# Shaping a minibinder for a beta helix protein

The target is a parallel beta helix, pectate lyase-like protein from Collimonas sp. PA-H2, and the sequence shown may be one domain of it.

Target sequence: MTIHAGWRGVVMGGGGNVLRDSTIDVDGHTAVYMYGPGSIIENNTIIIHRNGDAKPFDAAIKLRDAHGAVVRNNRIIYKGGWLGKAPAAVNLLDSTDVLIEGNTVENFDKLVRINGDSKYAEKDNSLK

The site takes in the target's N-terminal loop, including W7 and R8, a glycine-rich stretch from G9 to V18, and strands carrying Y33, Y35, K62, R64 and L93. The loop from K55 to D58 also belongs to it.

The starting minibinder has 70 residues: DRIYQYRVEFDGYIFIFNVPDDDDPVYDDRVVDDDDDDYSYIVSIRREGGHLYVYIRDKDNNLLKVQRLR

Here is the predicted structure of the unmutated complex.
């Protein structure tokens, strides 16, 4: 299923959220915001058409209070202009026990940026 | 035991809520738009008058949107 989230992306809250098997193609700096524990983001194609410099906390996927979250097997693509600074693919804020694995990430500054009291494990990701 | 998914569009976002089929829990959530701006919305789902509503407020608790879900 293809989700074209207007200018700013898709927001899922309340914990236990699942986003899978989707294409999310946005013109903004963030495609997915997930708030709360136990969230799963898997097997998606996420595309960012950002223009201009990324702000310090911009990311294609923003997780907050997302304890135990799993970000798995996603294809995450930054298609912003060469003149700007690319964002991170995933930003963690106050999120622990996060697993980030098997993702293919293209043209982002880094795979993960952490903020607050955040801890994660990564495995088998590709950053190019 | 079923979970119903609702979609609400506001301010260029698509908010997706997973609401159990049981009686409707009151739910509050927040969206951080940009950490540099400390910008957020407060989202609540409430049952009122036999109907389910979503409320979107800013960080100062000003009501920005109300929408009946069912």
């Amino acid at each position: 299923m293809t989700i074209h989230a207007g200018w700013r992306g898709v927001v899922m809250g309340g914990g236990g959220n699942v986003l899978r098997d989707s294409t999310i193609d946005v013109d903004g700096h963030t495609a997915v915001y997930m708030y709360g524990p136990g969230s799963i983001i898997e097997n998606n194609t996420i595309i960012i058409h950002r223009n201009g410099d990324a702000k310090p906390f911009d990311a294609a996927i923003k997780l907050r209070d997302a304890h135990g979250a799993v970000v798995r097997n996603n294809r995450i693509i930054y298609k912003g202009g060469w003149l700007g600074k690319a964002p991170a693919a995933v930003n963690l804020l106050d999120s622990t026990d996060v697993l980030i694995e098997g993702n293919t990430v293209e043209n982002f500054d880094k795979l993960v940026r952490i903020n607050g009291d955040s801890k994660y494990a990564e495995k088998d990701n590709s950053l190019k | 035991d079923r979970i119903y998914q609702y979609r609400v569009e506001f301010d260029g976002y698509i908010f997706i809520f997973n609401v159990p089929d049981d009686d409707d829990p009151v739910y509050d959530d927040r969206v951080v738009d940009d950490d540099d701006d400390d910008y957020s919305y407060i989202v609540s789902i409430r049952r009122e008058g036999g109907h389910l509503y979503v409320y979107i407020r800013d960080k100062d608790n000003n009501l920005l949107k109300v929408q009946r879900l069912r």

All structures and binding outcomes here are computational estimates, and none has been measured. Each variant is made from, and compared with, the best design so far, called the parent sequence.

## 1. Y13->F/I14->L/Y39->F

What happens when the binder loses two hydroxyl groups and trades isoleucine for leucine?

Result: Predicted affinity is higher, and this variant becomes the parent sequence. The starting design cannot be placed reliably on the target. Now binder F13, in strand 2, rests against target R8, V11 and Y33, and binder loop residue F39 also meets that tyrosine. Binder L14 contacts target I3 and W7 and makes backbone hydrogen bonds with G9 and V11. A less polar surface may favor this strand pairing, though no substitution can be credited alone.

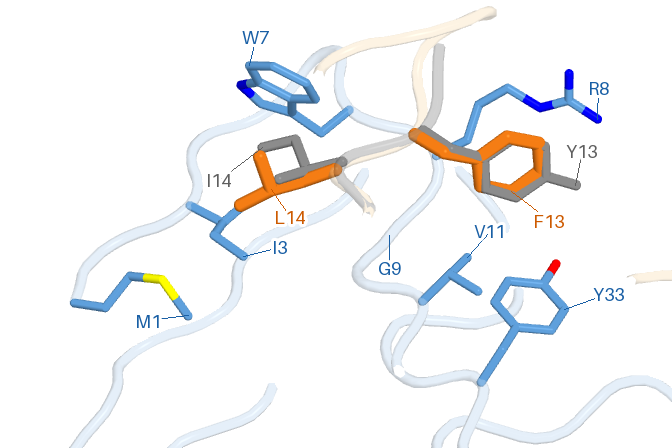
Binder I14->L/Y13->F near target I3, W7, R8, V11 and Y33, with old side chains gray, new ones orange and target residues blue. Only one of the repeated predictions is pictured each time, with dashes for its possible hydrogen bonds; the text counts only contacts that most of the models share.

## 2. D11->K/F13->Q/Y27->Q

How does the binder fare with a reversed loop charge and two rings replaced by amides?

Result: It ranks far lower, and the parent sequence stays. In the parent, binder D11 forms a salt bridge with target R8, binder F13 covers target V11 and Y33, and binder Y27 lies over target G13 and G14. The variant has no dependable placement. Charge repulsion and lost aromatic packing are both plausible causes.

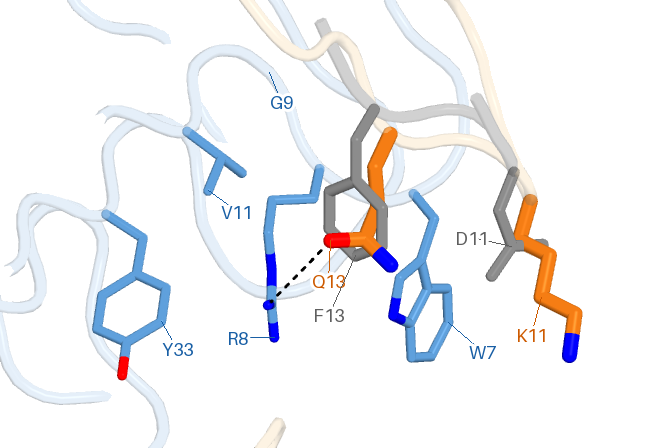
Binder F13->Q/D11->K with target R8, V11 and Y33.

## 3. G12->R/F13->Q/N18->T

What if Q13 comes instead with a loop arginine and a strand 2 threonine?

Result: The variant is predicted to bind far more weakly and is dropped. Its position becomes uncertain. In the parent, binder G12 hydrogen-bonds to the backbone of target R8, and binder N18 to target N17. Arginine may strain a turn suited to glycine. The recurrence of F13->Q suggests that the ring matters, without isolating it.

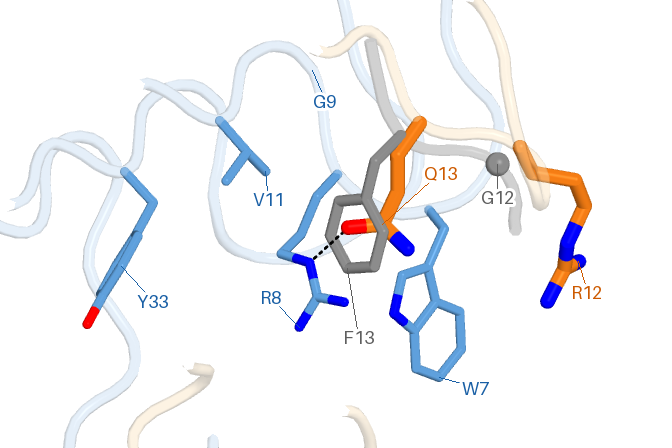
Binder F13->Q/G12->R beside target W7, R8, V11 and Y33.

## 4. L14->D/N18->H/D36->L

What follows when strand 2 takes aspartate and histidine while a loop takes leucine?

Result: The predicted effect is negative, so the parent sequence stands. Replacing binder D36 removes a like charge near target D58, yet no reliable complex emerges. A likely cost is the charge at binder position 14, where leucine sits against nonpolar target I3 and W7.

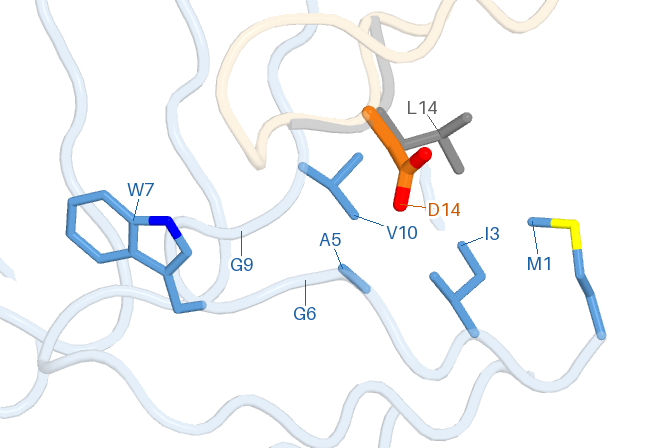
Binder L14->D among target I3, W7, G9 and V10.

## 5. D33->Y

How does an aromatic ring compare with an acid in binder strand 3?

Result: Predicted affinity is about the same, and the substitution is not kept. Binder D33 forms a salt bridge with target R64. Tyrosine instead leans on that arginine, adds a backbone hydrogen bond to it and preserves the one to target Y35. The gains and losses appear to balance.

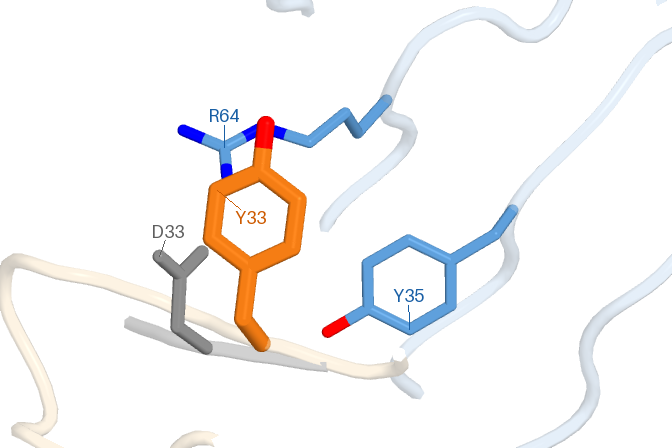
Binder D33->Y with target Y35 and R64.

## 6. Y27->H/D33->P/D34->S

What comes of replacing two adjacent acids along with a tyrosine?

Result: The variant ranks about level with the parent sequence, which is retained. Salt bridges to target R64 and K62 disappear, and binder H27 lacks the tyrosine's contact with target G13 and G14. In possible compensation, binder P33 nestles against target Y35 and R64, and binder D36 no longer sits near the like-charged target D58.

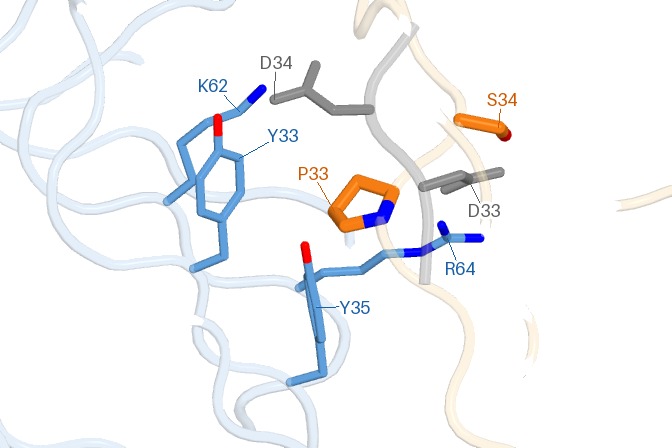
Binder D34->S/D33->P near target Y33, Y35, K62 and R64.

## 7. D35->N

Does it matter if a binder loop acid becomes an amide?

Result: The substitution is computed to be favorable and is carried forward. Binder D35 has no stable partner, whereas N35 contacts target K55 and F57 and hydrogen-bonds to D58 and the F57 backbone. Asparagine is similar in size but uncharged and able to donate hydrogen bonds, which probably lets it approach the target's aspartate.

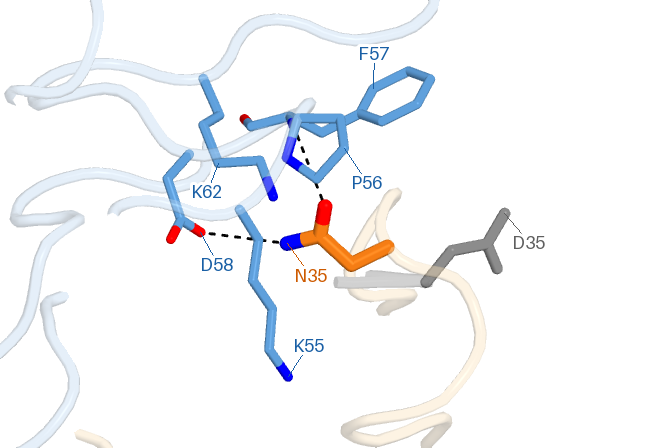
Binder D35->N beside target K55, F57 and D58.

## 8. N18->A/V32->Y

What about a smaller side chain in strand 2 and a larger one in strand 3?

Result: This variant is predicted to bind more tightly and becomes the parent sequence. Binder V32 offers only a backbone hydrogen bond to target Y35, while the new tyrosine spreads over target V11, G13 and Y35. Binder A18 replaces glancing contacts with a backbone hydrogen bond to target N17, and binder I16 gains backbone pairing with target G13. Added packing and closer pairing may both contribute.

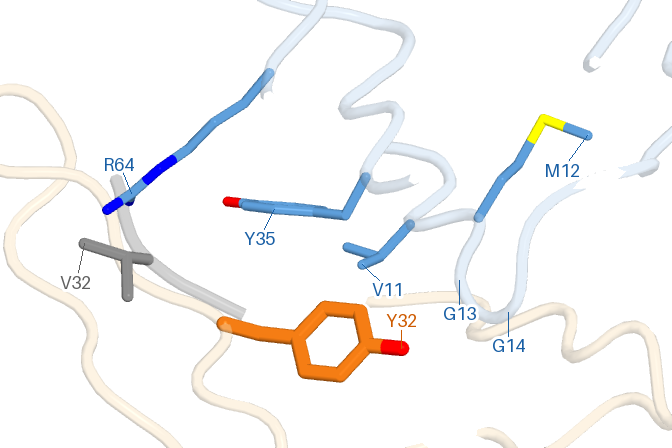
Binder V32->Y with target V11, G13, Y35 and R64.

## 9. D29->Y/D34->P

How does the interface respond when two binder aspartates become tyrosine and proline?

Result: The variant ranks higher, and both substitutions are kept. Binder Y29, in strand 3, reaches target G13, where aspartate has no lasting contact. Binder loop position 34 exchanges a salt bridge with target K62 for packing against target F57. The binder also shifts, bringing its V31 onto target V11 and Y35 while its Y32 leaves target V11 and G13. The benefit may come from this overall fit.

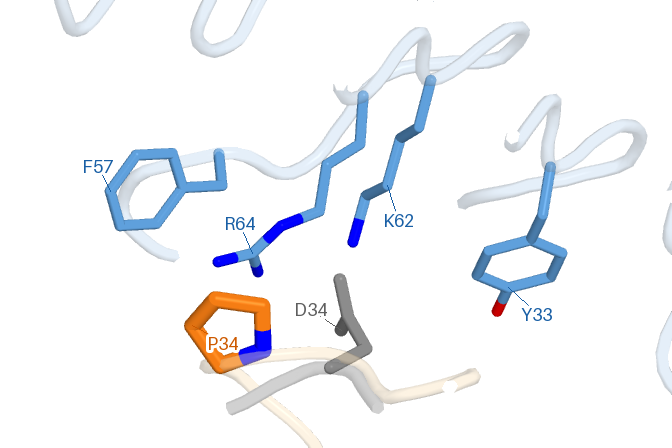
Binder D34->P near target Y33, F57 and K62.

## 10. I3->F/Q5->N/F39->H

What is the effect of resizing two strand 1 residues and placing histidine in a loop?

Result: Predicted affinity is much lower, and the variant is discarded. No binding arrangement is clearly preferred. In the parent, binder Q5 hydrogen-bonds to target N17 and the V18 backbone, which the shorter asparagine may not reach. Histidine may cover target Y33 less well, and binder F3 could crowd target G15 and G16, which isoleucine only grazes.

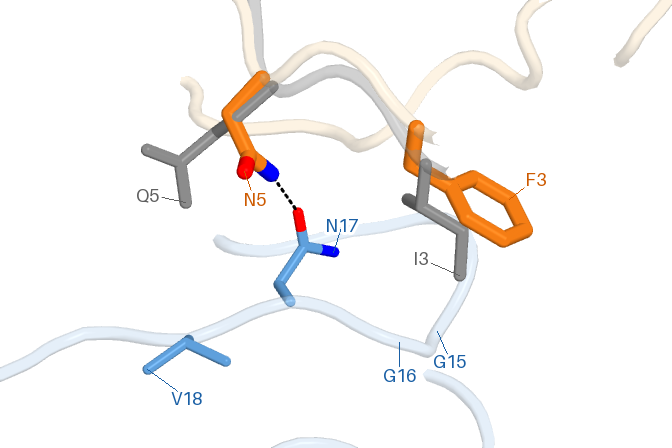
Binder Q5->N/I3->F with target G15, G16, N17 and V18.

## 11. Q5->D/L14->K/A18->L

Where do two new charges and a bulkier position 18 leave the binder?

Result: The combination is computed to be strongly unfavorable and is set aside. The binder cannot be docked with confidence. Lysine puts a charge where binder L14 meets target M1, I3 and W7. Leucine may be too large where binder A18 pairs with target G13 and fits against G14 and N17. The hydrogen bonds of binder Q5 are also at stake.

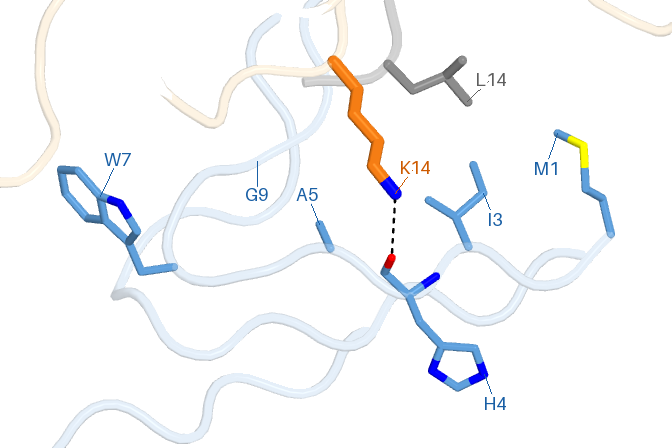
Binder L14->K among target M1, I3 and W7.

## 12. I3->Q/F15->V

What if one nonpolar binder residue turns polar and another shrinks?

Result: The variant ranks far below the parent sequence and is not kept. Its placement is unresolved. Binder F15, in strand 2, presses against target V11, whereas binder I3 only brushes target G15 and G16. Valine may leave a gap, although either substitution could also disturb the binder's own fold.

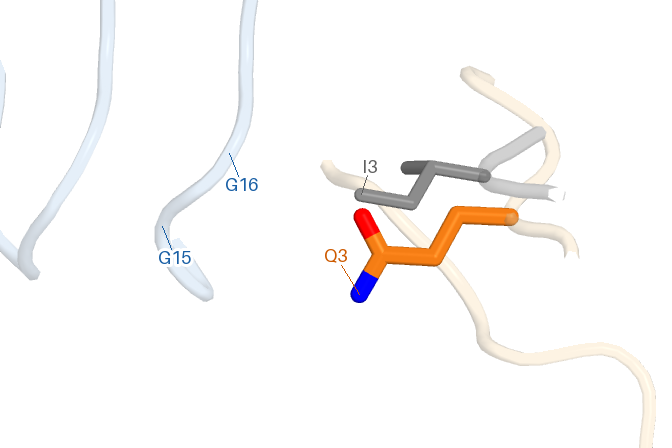
Binder I3->Q beside target G15 and G16.

## 13. E9->R/F17->T/P25->S

How does a strand 1 charge reversal combine with two small polar residues?

Result: The predicted effect is positive, giving a new parent sequence. The substituted residues' contacts do not explain it: binder position 9 trades packing against target W7 for a faint touch of H4, and binder T17 and S25 have no steady target partners. Elsewhere, binder L14, I16 and Y27 gain packing against target V10, M12 and G14, respectively, which may outweigh hydrogen bonds lost by binder Q5 and I16.

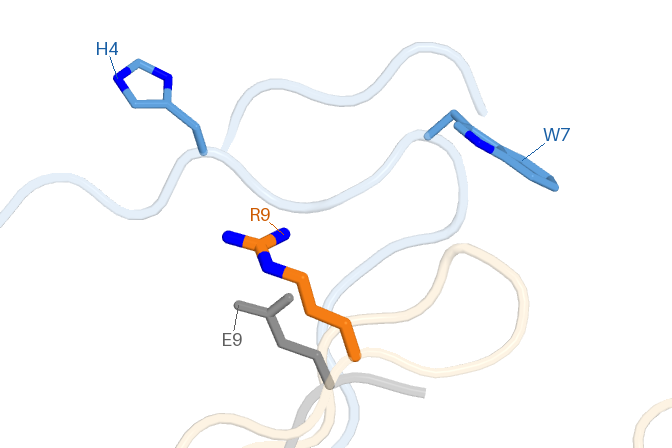
Binder E9->R with target H4 and W7.

## 14. R7->S

What does shortening a strand 1 arginine to serine do?

Result: Predicted affinity is far lower, so arginine stays. Binder R7 only skims target M1, T2 and I3, which seems too little to explain the drop. The effect may be indirect: despite some new contacts along strand 2, binder L14, Y32 and P34 lose interactions with target V10, D65 and L93, respectively.

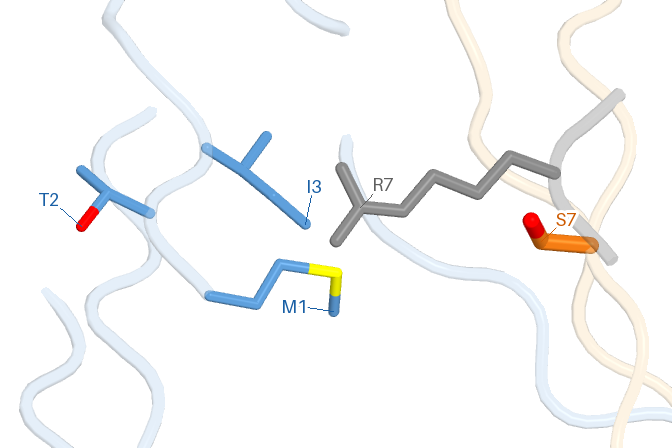
Binder R7->S near target M1, T2 and I3.

## 15. R9->E/V31->F/Y32->S

What happens when glutamate returns and an aromatic ring appears at position 31 instead of 32?

Result: The variant is predicted to bind much more weakly and is dropped. Binder E9 regains target W7, and binder F31 adds contact with target M12 and G13. Binder S32 hydrogen-bonds to target R64 but lacks tyrosine's packing against target Y35 and R64 and its hydrogen bond to D65. That loss may dominate, though it is not tested alone.

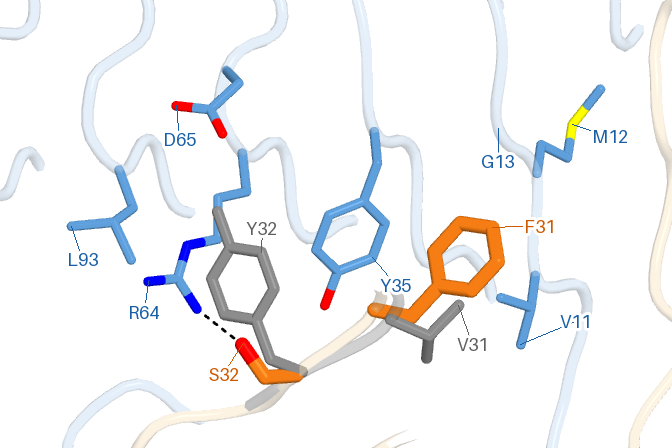
Binder Y32->S/V31->F with target V11, Y35, R64 and D65.

## 16. Y27->P

How does proline compare with tyrosine at this strand 3 position?

Result: The variant ranks lower, and tyrosine is retained. Binder position 27 loses contact with target G14, while binder Y32 and P34 lose interactions with target Y35, D65 and L93. Histidine also loses the local contact in variant 6, amid other substitutions, without a net penalty. Proline's constrained backbone may therefore matter more here than the missing contact.

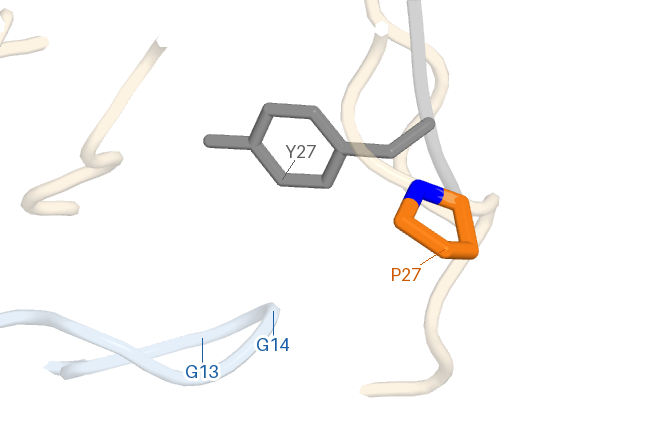
Binder Y27->P beside target G13 and G14.

## What this target wants from a binder

The best design is variant 13, which also carries the substitutions of variants 1, 7, 8 and 9. It ranks far higher than the start and has a confidently predicted interface.

Final sequence: DRIYQYRVRFDGFLFITAVPDDDDSVYDYRVYDPNDDDFSYIVSIRREGGHLYVYIRDKDNNLLKVQRLR

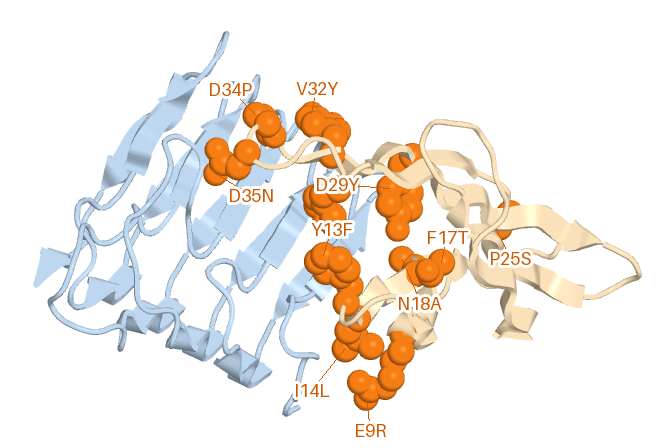
The whole final complex, with the target pale blue, the binder pale orange and side chains that differ from the start as orange spheres.

The predictions favor a binder strand that pairs with the backbone of target G9 and V11 and carries nonpolar side chains: F13, L14, F15 and I16. Beside it, binder D11 and G12 engage target R8, binder F39 covers target Y33, and binder Q5 hydrogen-bonds to the target V18 backbone.

Along binder strand 3, they favor aromatic Y27 and Y29 over the target's glycines, with binder V31 and Y32 around target Y35. In the following loop, binder P34 suits target F57 and L93, and a neutral amide at binder position 35 suits target D58. Salt bridges from binder positions 33 and 34 appear replaceable.

Single substitutions argue against serine at binder position 7 and proline at 27. Combined substitutions suggest, less certainly, avoiding charge at 14, a polar residue at 13, positive charge at 11 or 12, and smaller side chains at 5, 15 and 32.